# Side-chain substitutions in a minibinder against 1-phosphofructokinase

The target is 1-phosphofructokinase from Enterobacteriaceae.

Target sequence: MSRRVATITLNPAYDLVGFCPEIERGEVNLVKTTGLHAAGKGINVAKVLKDLGIDVTVGGFLGKDNQDGFQQLFSELGIANRFQVVQGRTRINVKLTEKDGEVTDFNFSGFEVTPADWERFCD

Starting binder sequence: SRTDRDRRNAFVFTFNALPGRYVRVYVEPRTLRVYFVHFEGRDYPADPDANPLVYRFPGFDLYIYHDDEDPAFPDVYVAIVWR

The predicted pose of the binder on its target:
Amino acid sequence: MSRRVATITLNPAYDLVGFCPEIERGEVNLVKTTGLHAAGKGINVAKVLKDLGIDVTVGGFLGKDNQDGFQQLFSELGIANRFQVVQGRTRINVKLTEKDGEVTDFNFSGFEVTPADWERFCD
Amino acid sequence: SRTDRDRRNAFVFTFNALPGRYVRVYVEPRTLRVYFVHFEGRDYPADPDANPLVYRFPGFDLYIYHDDEDPAFPDVYVAIVWR
């Protein structure tokens, strides 16, 4: 008998990770992108459970404007996707590492869920 | 009552946890903290000292993690585990 798990992530994010040797305020800073990851604890748990052979469904809210990264992730891993798409974009957390190893975070706001979005059926 | 006020003010997540049987999670709109969980006519309080919140129902368990590490971008993670 296979086990079933559903995970729900209500405010997911992309983590945009980069390297900037020395961040200079007020200047143009060139950053080497080191990663762009669909993020969220519920999504990370789903990936682990899928690797263990558990029947996993994921859901929550995704921004319409930049949803492709999550949709592609779920398709590639074979995870059943029941995310509700809402107006706007999924938030982006920028994480910049400097040459001394210090990390600076810039967290951009994303979509806001309306009362109508909350009233929709999820899962 | 306080529960009635919370119910009126909440955003509500509805999950079809079993065929035709729904669990509802009531959360505060700004913080996404859980007020209570409702299942089949009963309200189950949120333990303020627990993270995750754990609710064990016939046929499934419900886990709710609240993430307020950045209060400007709170998140709630829910896991439903069927037996």

All structures and binding effects described here are computational predictions, not experimental measurements.

## The binder's strands and adjoining loop

Against the starting design, V27→M is predicted to make a far better binder. In the binder's second strand, V27 has no lasting contact with the target, whereas methionine reaches target L10 and W118. Its longer, flexible side chain probably fills hydrophobic space that valine leaves empty. Binder F13, I80 and V81 also gain packing against target F61, A6 and R3, respectively. This variant becomes the working design.

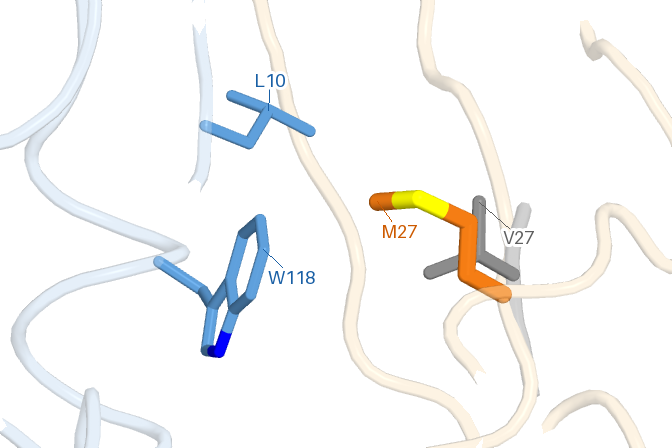
V27→M beside target L10 and W118, with the old side chain in gray, the new one in orange and target residues in blue. These views use one predicted model apiece and draw its polar contacts as dashes; a bond that most other predictions lack is treated as absent in the text.

If the binder acquires W82→E, the complex is expected to be less stable. Binder W82, in the seventh strand, forms a backbone hydrogen bond with target R4 and lies against R4, V5 and A6. Glutamate keeps the R4 contacts and adds a salt bridge, but no longer reaches V5 or A6. The charge pair seems a poor exchange for an aromatic ring, and W82 stays.

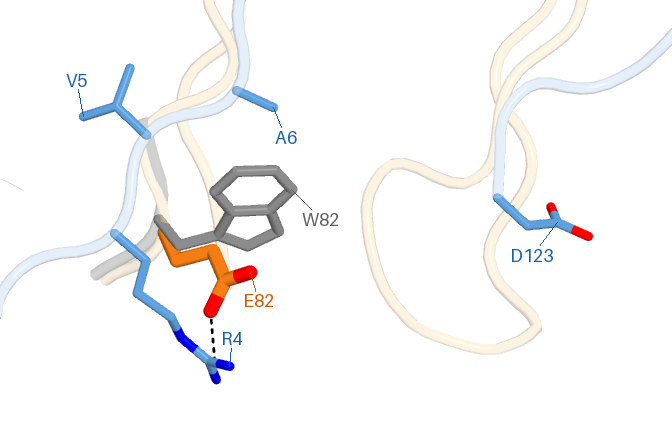
W82→E with target R4, V5, A6 and D123.

The next trial modifies the binder through V76→Y, and its predicted affinity falls. At this loop position, both residues touch target L10 and hydrogen-bond to its backbone. Binder F13, however, loses its own contact with L10, suggesting that the bulky ring disturbs neighboring packing. The substitution is set aside.

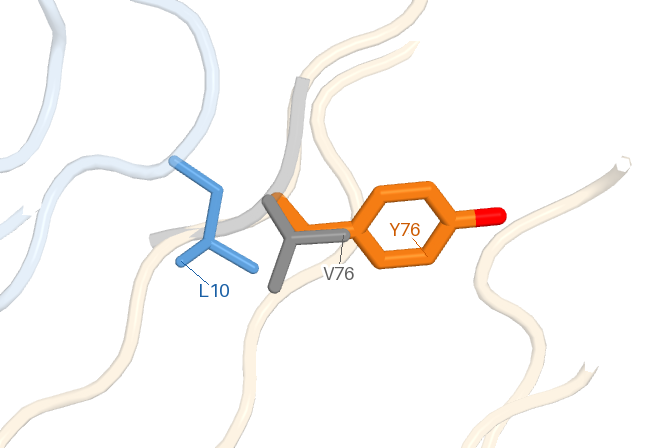
V76→Y beside target L10.

For the I80→Y variant, we would expect weaker binding than for the working design. Tyrosine, like isoleucine, rests against target A6 and makes a backbone hydrogen bond to it from the seventh strand. These unchanged contacts do not explain the decline. I80 is retained.

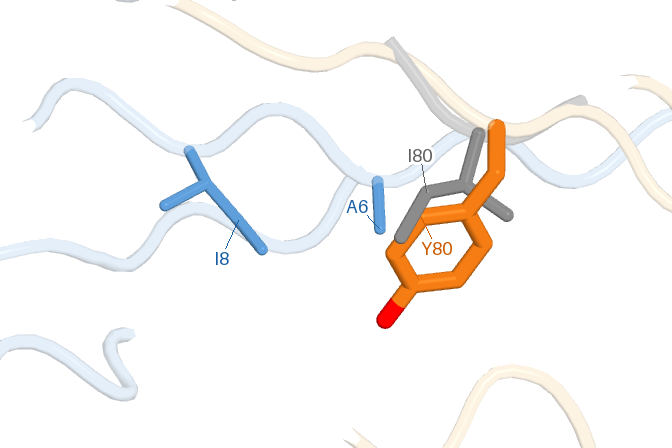
I80→Y with target A6 and I8.

Against the working design, V78→W is predicted to leave binding about the same. This seventh-strand position keeps its backbone hydrogen bond and packing with target I8, and the indole extends to target L10. Meanwhile, binder F15 loses contact with I8, binder M27 with L10, and binder D70 loses its hydrogen bond to target N107. The gains and losses may cancel, and the substitution is not adopted.

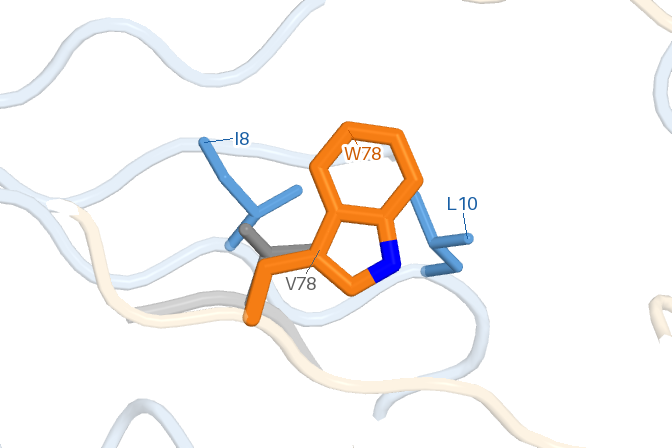
V78→W with target I8 and L10.

Assuming the binder acquires V12→A, the modelled complex is about as stable as before. V12, in the first strand, only grazes target W118 and E119, and alanine grazes W118 alone. Binder F13 loses packing with target I8 and F61, and binder L32 with W118, at no evident cost. V12 appears peripheral and is left in place.

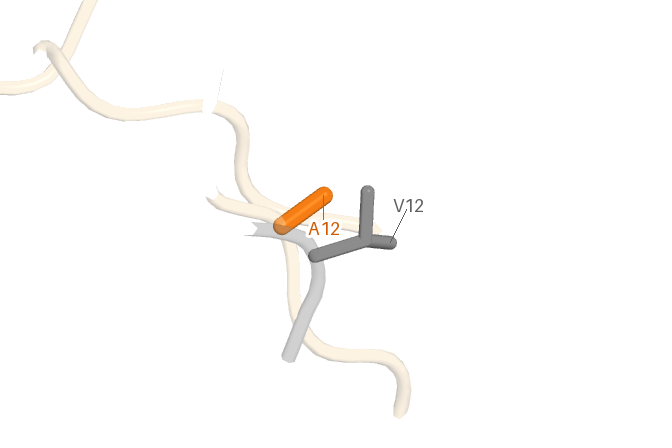
V12→A, with no target residue near enough to be drawn.

With D75→W, the binder's computed affinity falls. The loop aspartate lies against target N11 and hydrogen-bonds to the target backbone there. Tryptophan instead contacts target A13, A39, G40 and R91, while binder F13 and F15 lose contact with target F61 and I8, respectively. Broader packing apparently cannot make up for the lost polar interaction and these other disturbances, so D75 stays.

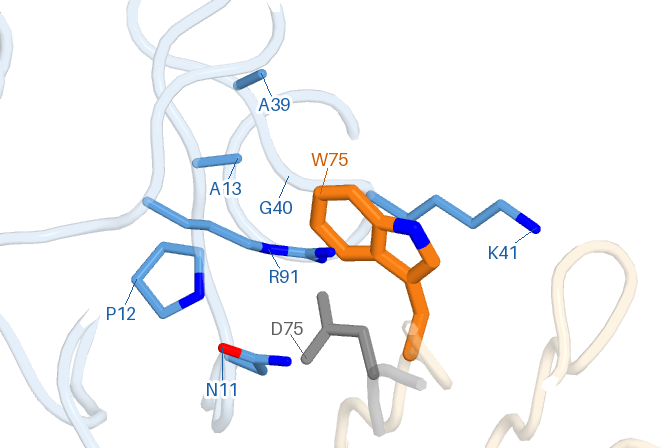
D75→W among target residues including N11, A13, A39, G40 and R91.

For the V76→F variant, we would expect binding to be weaker than the working design's. Phenylalanine still touches target L10 but lacks valine's backbone hydrogen bond to it. Binder P74 also loses its hydrogen bond to target N11, and binder L32 its packing with target W118. Together with the tyrosine result, this suggests that position 76 accommodates aromatic bulk poorly. The substitution is dropped.

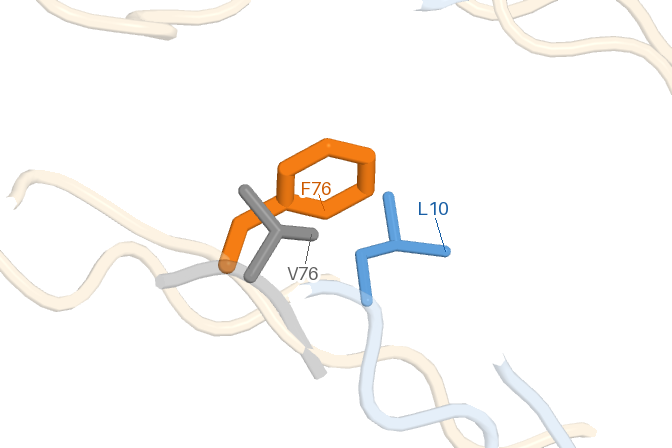
V76→F beside target L10.

## Around target I8, L10 and W118

Compared with the working design, F11→R is predicted to leave binding essentially unchanged. Either side chain reaches from the first strand to target W118, plausibly because arginine's aliphatic stem and flat guanidinium group can also lie against an indole. Packing lapses between binder F13 and target F61, binder L32 and target W118, and binder V78 and target I8, without a clear penalty. F11 is kept.

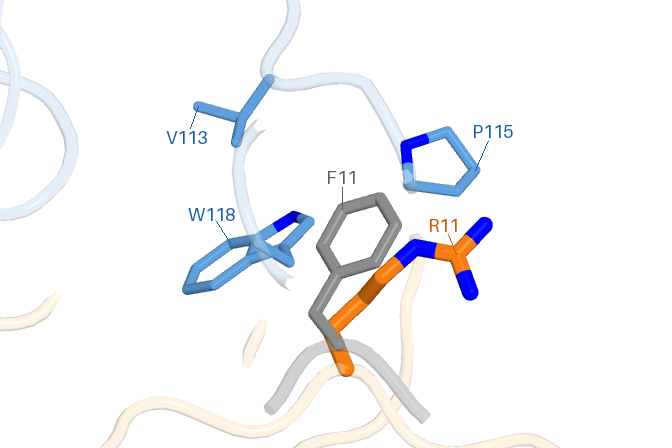
F11→R with target V113, P115 and W118.

If the binder acquires V78→F, the complex is predicted to be more stable. Phenylalanine preserves valine's backbone hydrogen bond and packing with target I8 and adds contact with target L10. Binder I80 also gains packing with I8, although binder V81 loses touch with target R3. Tryptophan reaches the same residues from position 78, but at the expense of contacts made by binder F15, M27 and D70. The smaller ring probably fills the space without displacing its neighbors. F78 joins M27 in the working design.

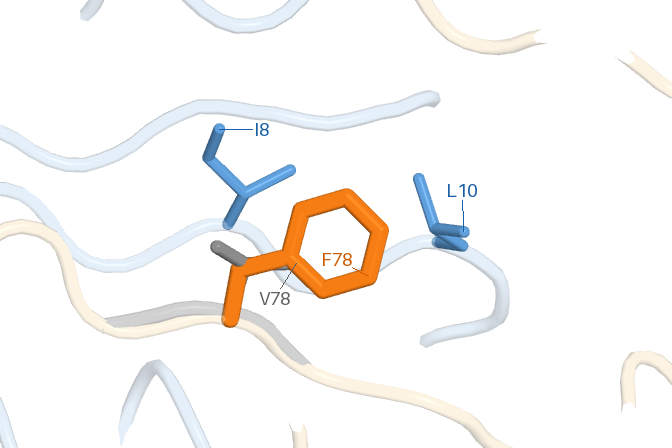
V78→F with target I8 and L10.

## The rim of the interface

The binder is next modified through T14→S, and its predicted affinity holds steady. The first-strand threonine rests against target F121, whereas serine, lacking the methyl group, only brushes F121 and C122. Binder D75 also loses a hydrogen bond to the backbone of target N11. Neither interaction seems decisive here, and T14 remains.

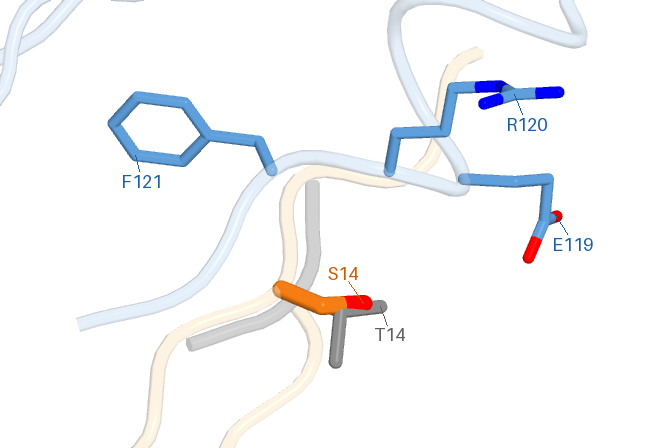
T14→S with target E119, R120 and F121.

For the Y22→L variant, we would expect binding on par with the working design's. Neither residue at this second-strand position makes a persistent contact with the target, which probably explains why exchanging a ring for a branched chain matters so little. Y22 is retained.

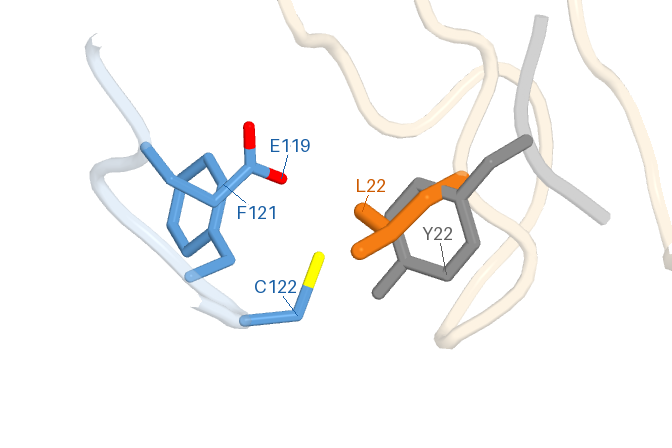
Y22→L with target E119, F121 and C122.

Against the working design, D70→E is predicted to make little difference to binding. Both acidic residues hydrogen-bond from the loop to target N107. The longer glutamate also brings its negative charge near that of target D105, while binder V81 regains contact with target R3. Any repulsion appears small or offset, and D70 stays.

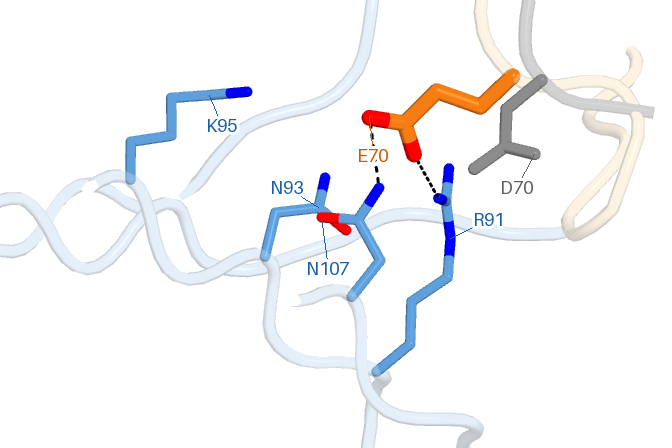
D70→E with target R91, N93, K95 and N107.

## Along target residues I8 to N11

Assuming the binder acquires F78→N, the complex is expected to be less stable. Asparagine keeps the backbone hydrogen bond to target I8 but gives up the ring's packing with I8 and L10. A hydrogen bond gained between binder D75 and the backbone of target L10 does not compensate. A small polar amide seems ill suited to this aliphatic surface, even with strand pairing intact. F78 is kept.

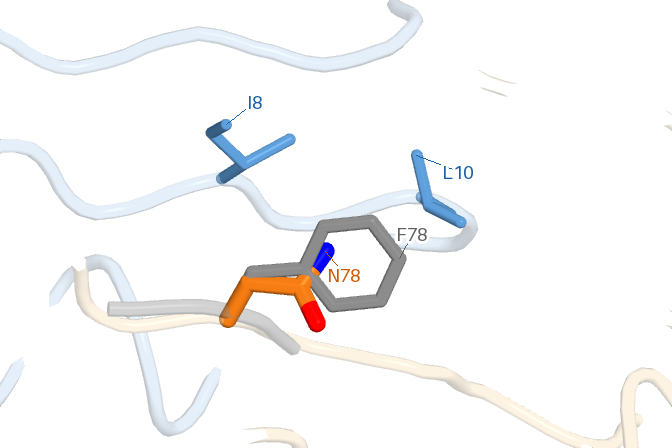
F78→N with target I8 and L10.

With P74→Y, the binder's computed affinity holds roughly steady. The backbone of the loop proline hydrogen-bonds to target N11, which tyrosine merely skims. Binder D75 also loses its packing with N11 and its hydrogen bond to that residue's backbone, while binder V81 gains contact with target R3. The contacts do not make clear why these losses are tolerated. P74 remains.

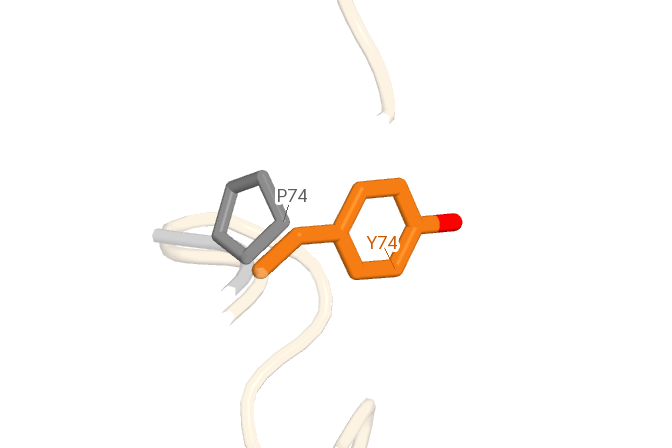
P74→Y, with no target residue near enough to be drawn.

For the F13→L variant, we would expect weaker binding than for the working design. From the first strand, phenylalanine spans target I8, L10, F61 and W118. Leucine keeps W118 and picks up target F121, but loses the rest. Both side chains are hydrophobic, so the difference probably lies in the reach and flat shape of the ring. F13 stays.

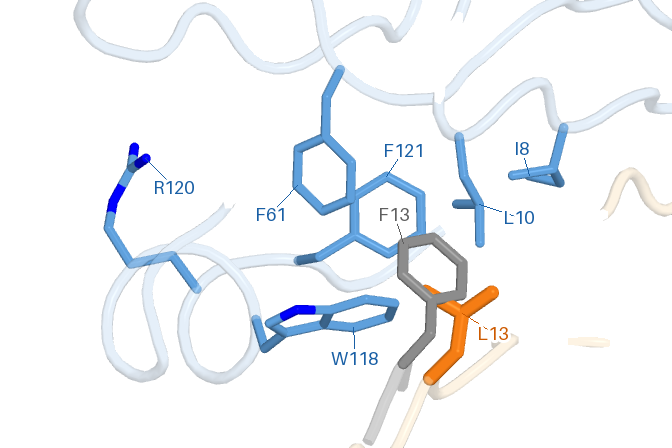
F13→L among target residues including I8, L10, F61, W118 and F121.

## The pairing strand and the loop before it

Against the working design, A79→V is predicted to make a better binder. In the seventh strand, alanine makes only glancing contact with target A6 and T7, and valine extends this light contact to target V5. Binder V81 also regains packing with target R3. The direct contacts explain little, but β-branched residues favor extended conformations, so valine may steady the strand that pairs with the target. V79 is carried forward.

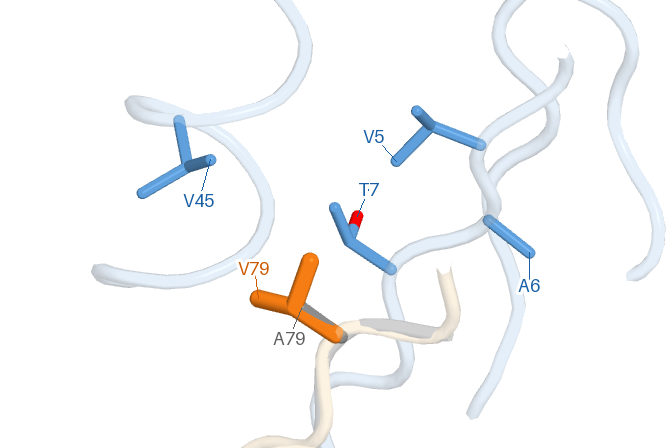
A79→V with target V5, A6, T7 and V45.

If the binder acquires V76→P, the modelled complex becomes more stable. Proline, which has no amide hydrogen, loses valine's backbone hydrogen bond with target L10 and scarcely touches that residue. The surrounding loop changes partners: binder D70 trades its hydrogen bond to target N107 for packing and a salt bridge with target K41, and the backbone of binder A72 gains a hydrogen bond to target R91. Binder F73 and F15 lose contact with target N107 and I8, respectively. Proline's restricted backbone may favor a loop shape whose new interactions outweigh these losses. P76 enters the working design.

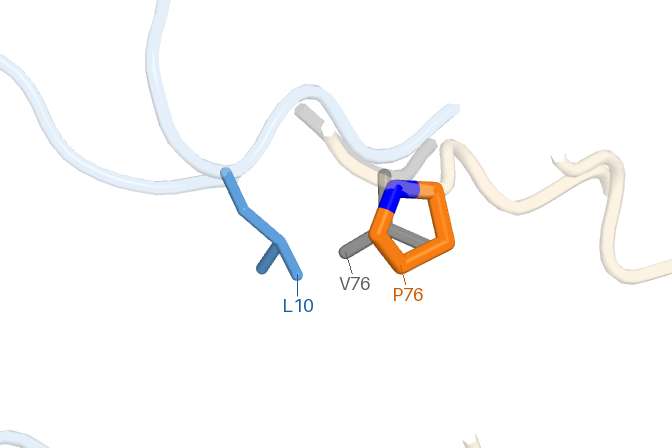
V76→P beside target L10.

The binder is modified through W82→Y, and its predicted affinity holds steady. Tyrosine keeps the backbone hydrogen bond and packing with target R4 but not tryptophan's contacts with target V5 and A6. Binder V81 also loses V5, while binder F15 regains target I8. Glutamate at position 82 loses V5 and A6 too, yet fares worse, which suggests that an aromatic ring against R4 matters more than those contacts. W82 is retained.

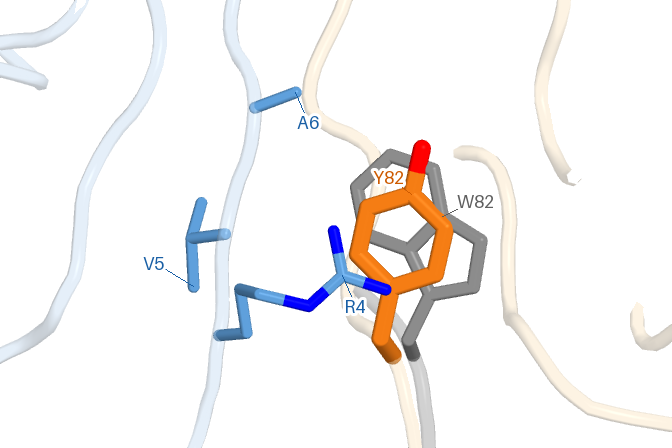
W82→Y with target R4, V5 and A6.

## The interface as a whole

The best design overall carries V27→M/V76→P/V78→F/A79→V and is predicted to bind far better than the starting design.

Final binder sequence: SRTDRDRRNAFVFTFNALPGRYVRVYMEPRTLRVYFVHFEGRDYPADPDANPLVYRFPGFDLYIYHDDEDPAFPDPYFVIVWR

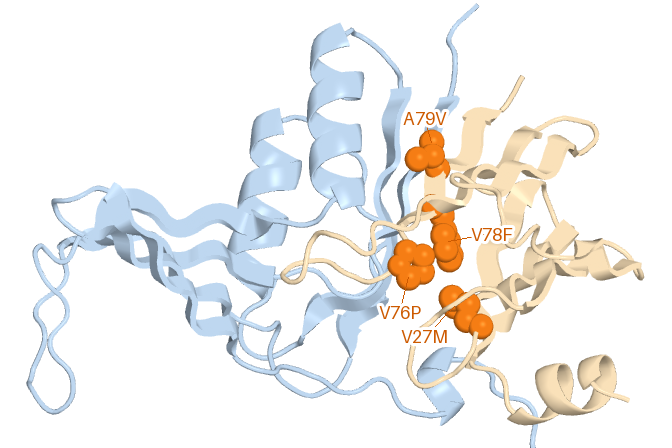
The final complex, with the target in pale blue, the binder in pale orange and side chains that differ from the start as orange spheres.

The predictions favor a binder that pairs a strand with the target, using the backbones of positions 78, 80 and 82 to hydrogen-bond with target I8, A6 and R4. Along this strand they prefer phenylalanine at 78, valine over alanine at 79, isoleucine over tyrosine at 80, and an aromatic residue at 82. Beside it, the target's hydrophobic patch of I8, L10, F61 and W118 is best covered when binder F13 and M27 accompany F78.

In the binder's loop, the predictions favor proline at 76 and aspartate at 75, next to target N11. In the final model, binder D67 and D70 also form salt bridges with target K41. Binder positions 11, 12, 14, 22, 70 and 74 tolerate the substitution tried at each, without benefit. The changes to avoid, on these predictions, are aromatic bulk at 75, 76 or 80, a shortening of F13 to leucine, and a polar amide at 78 or an acid at 82 in place of the ring.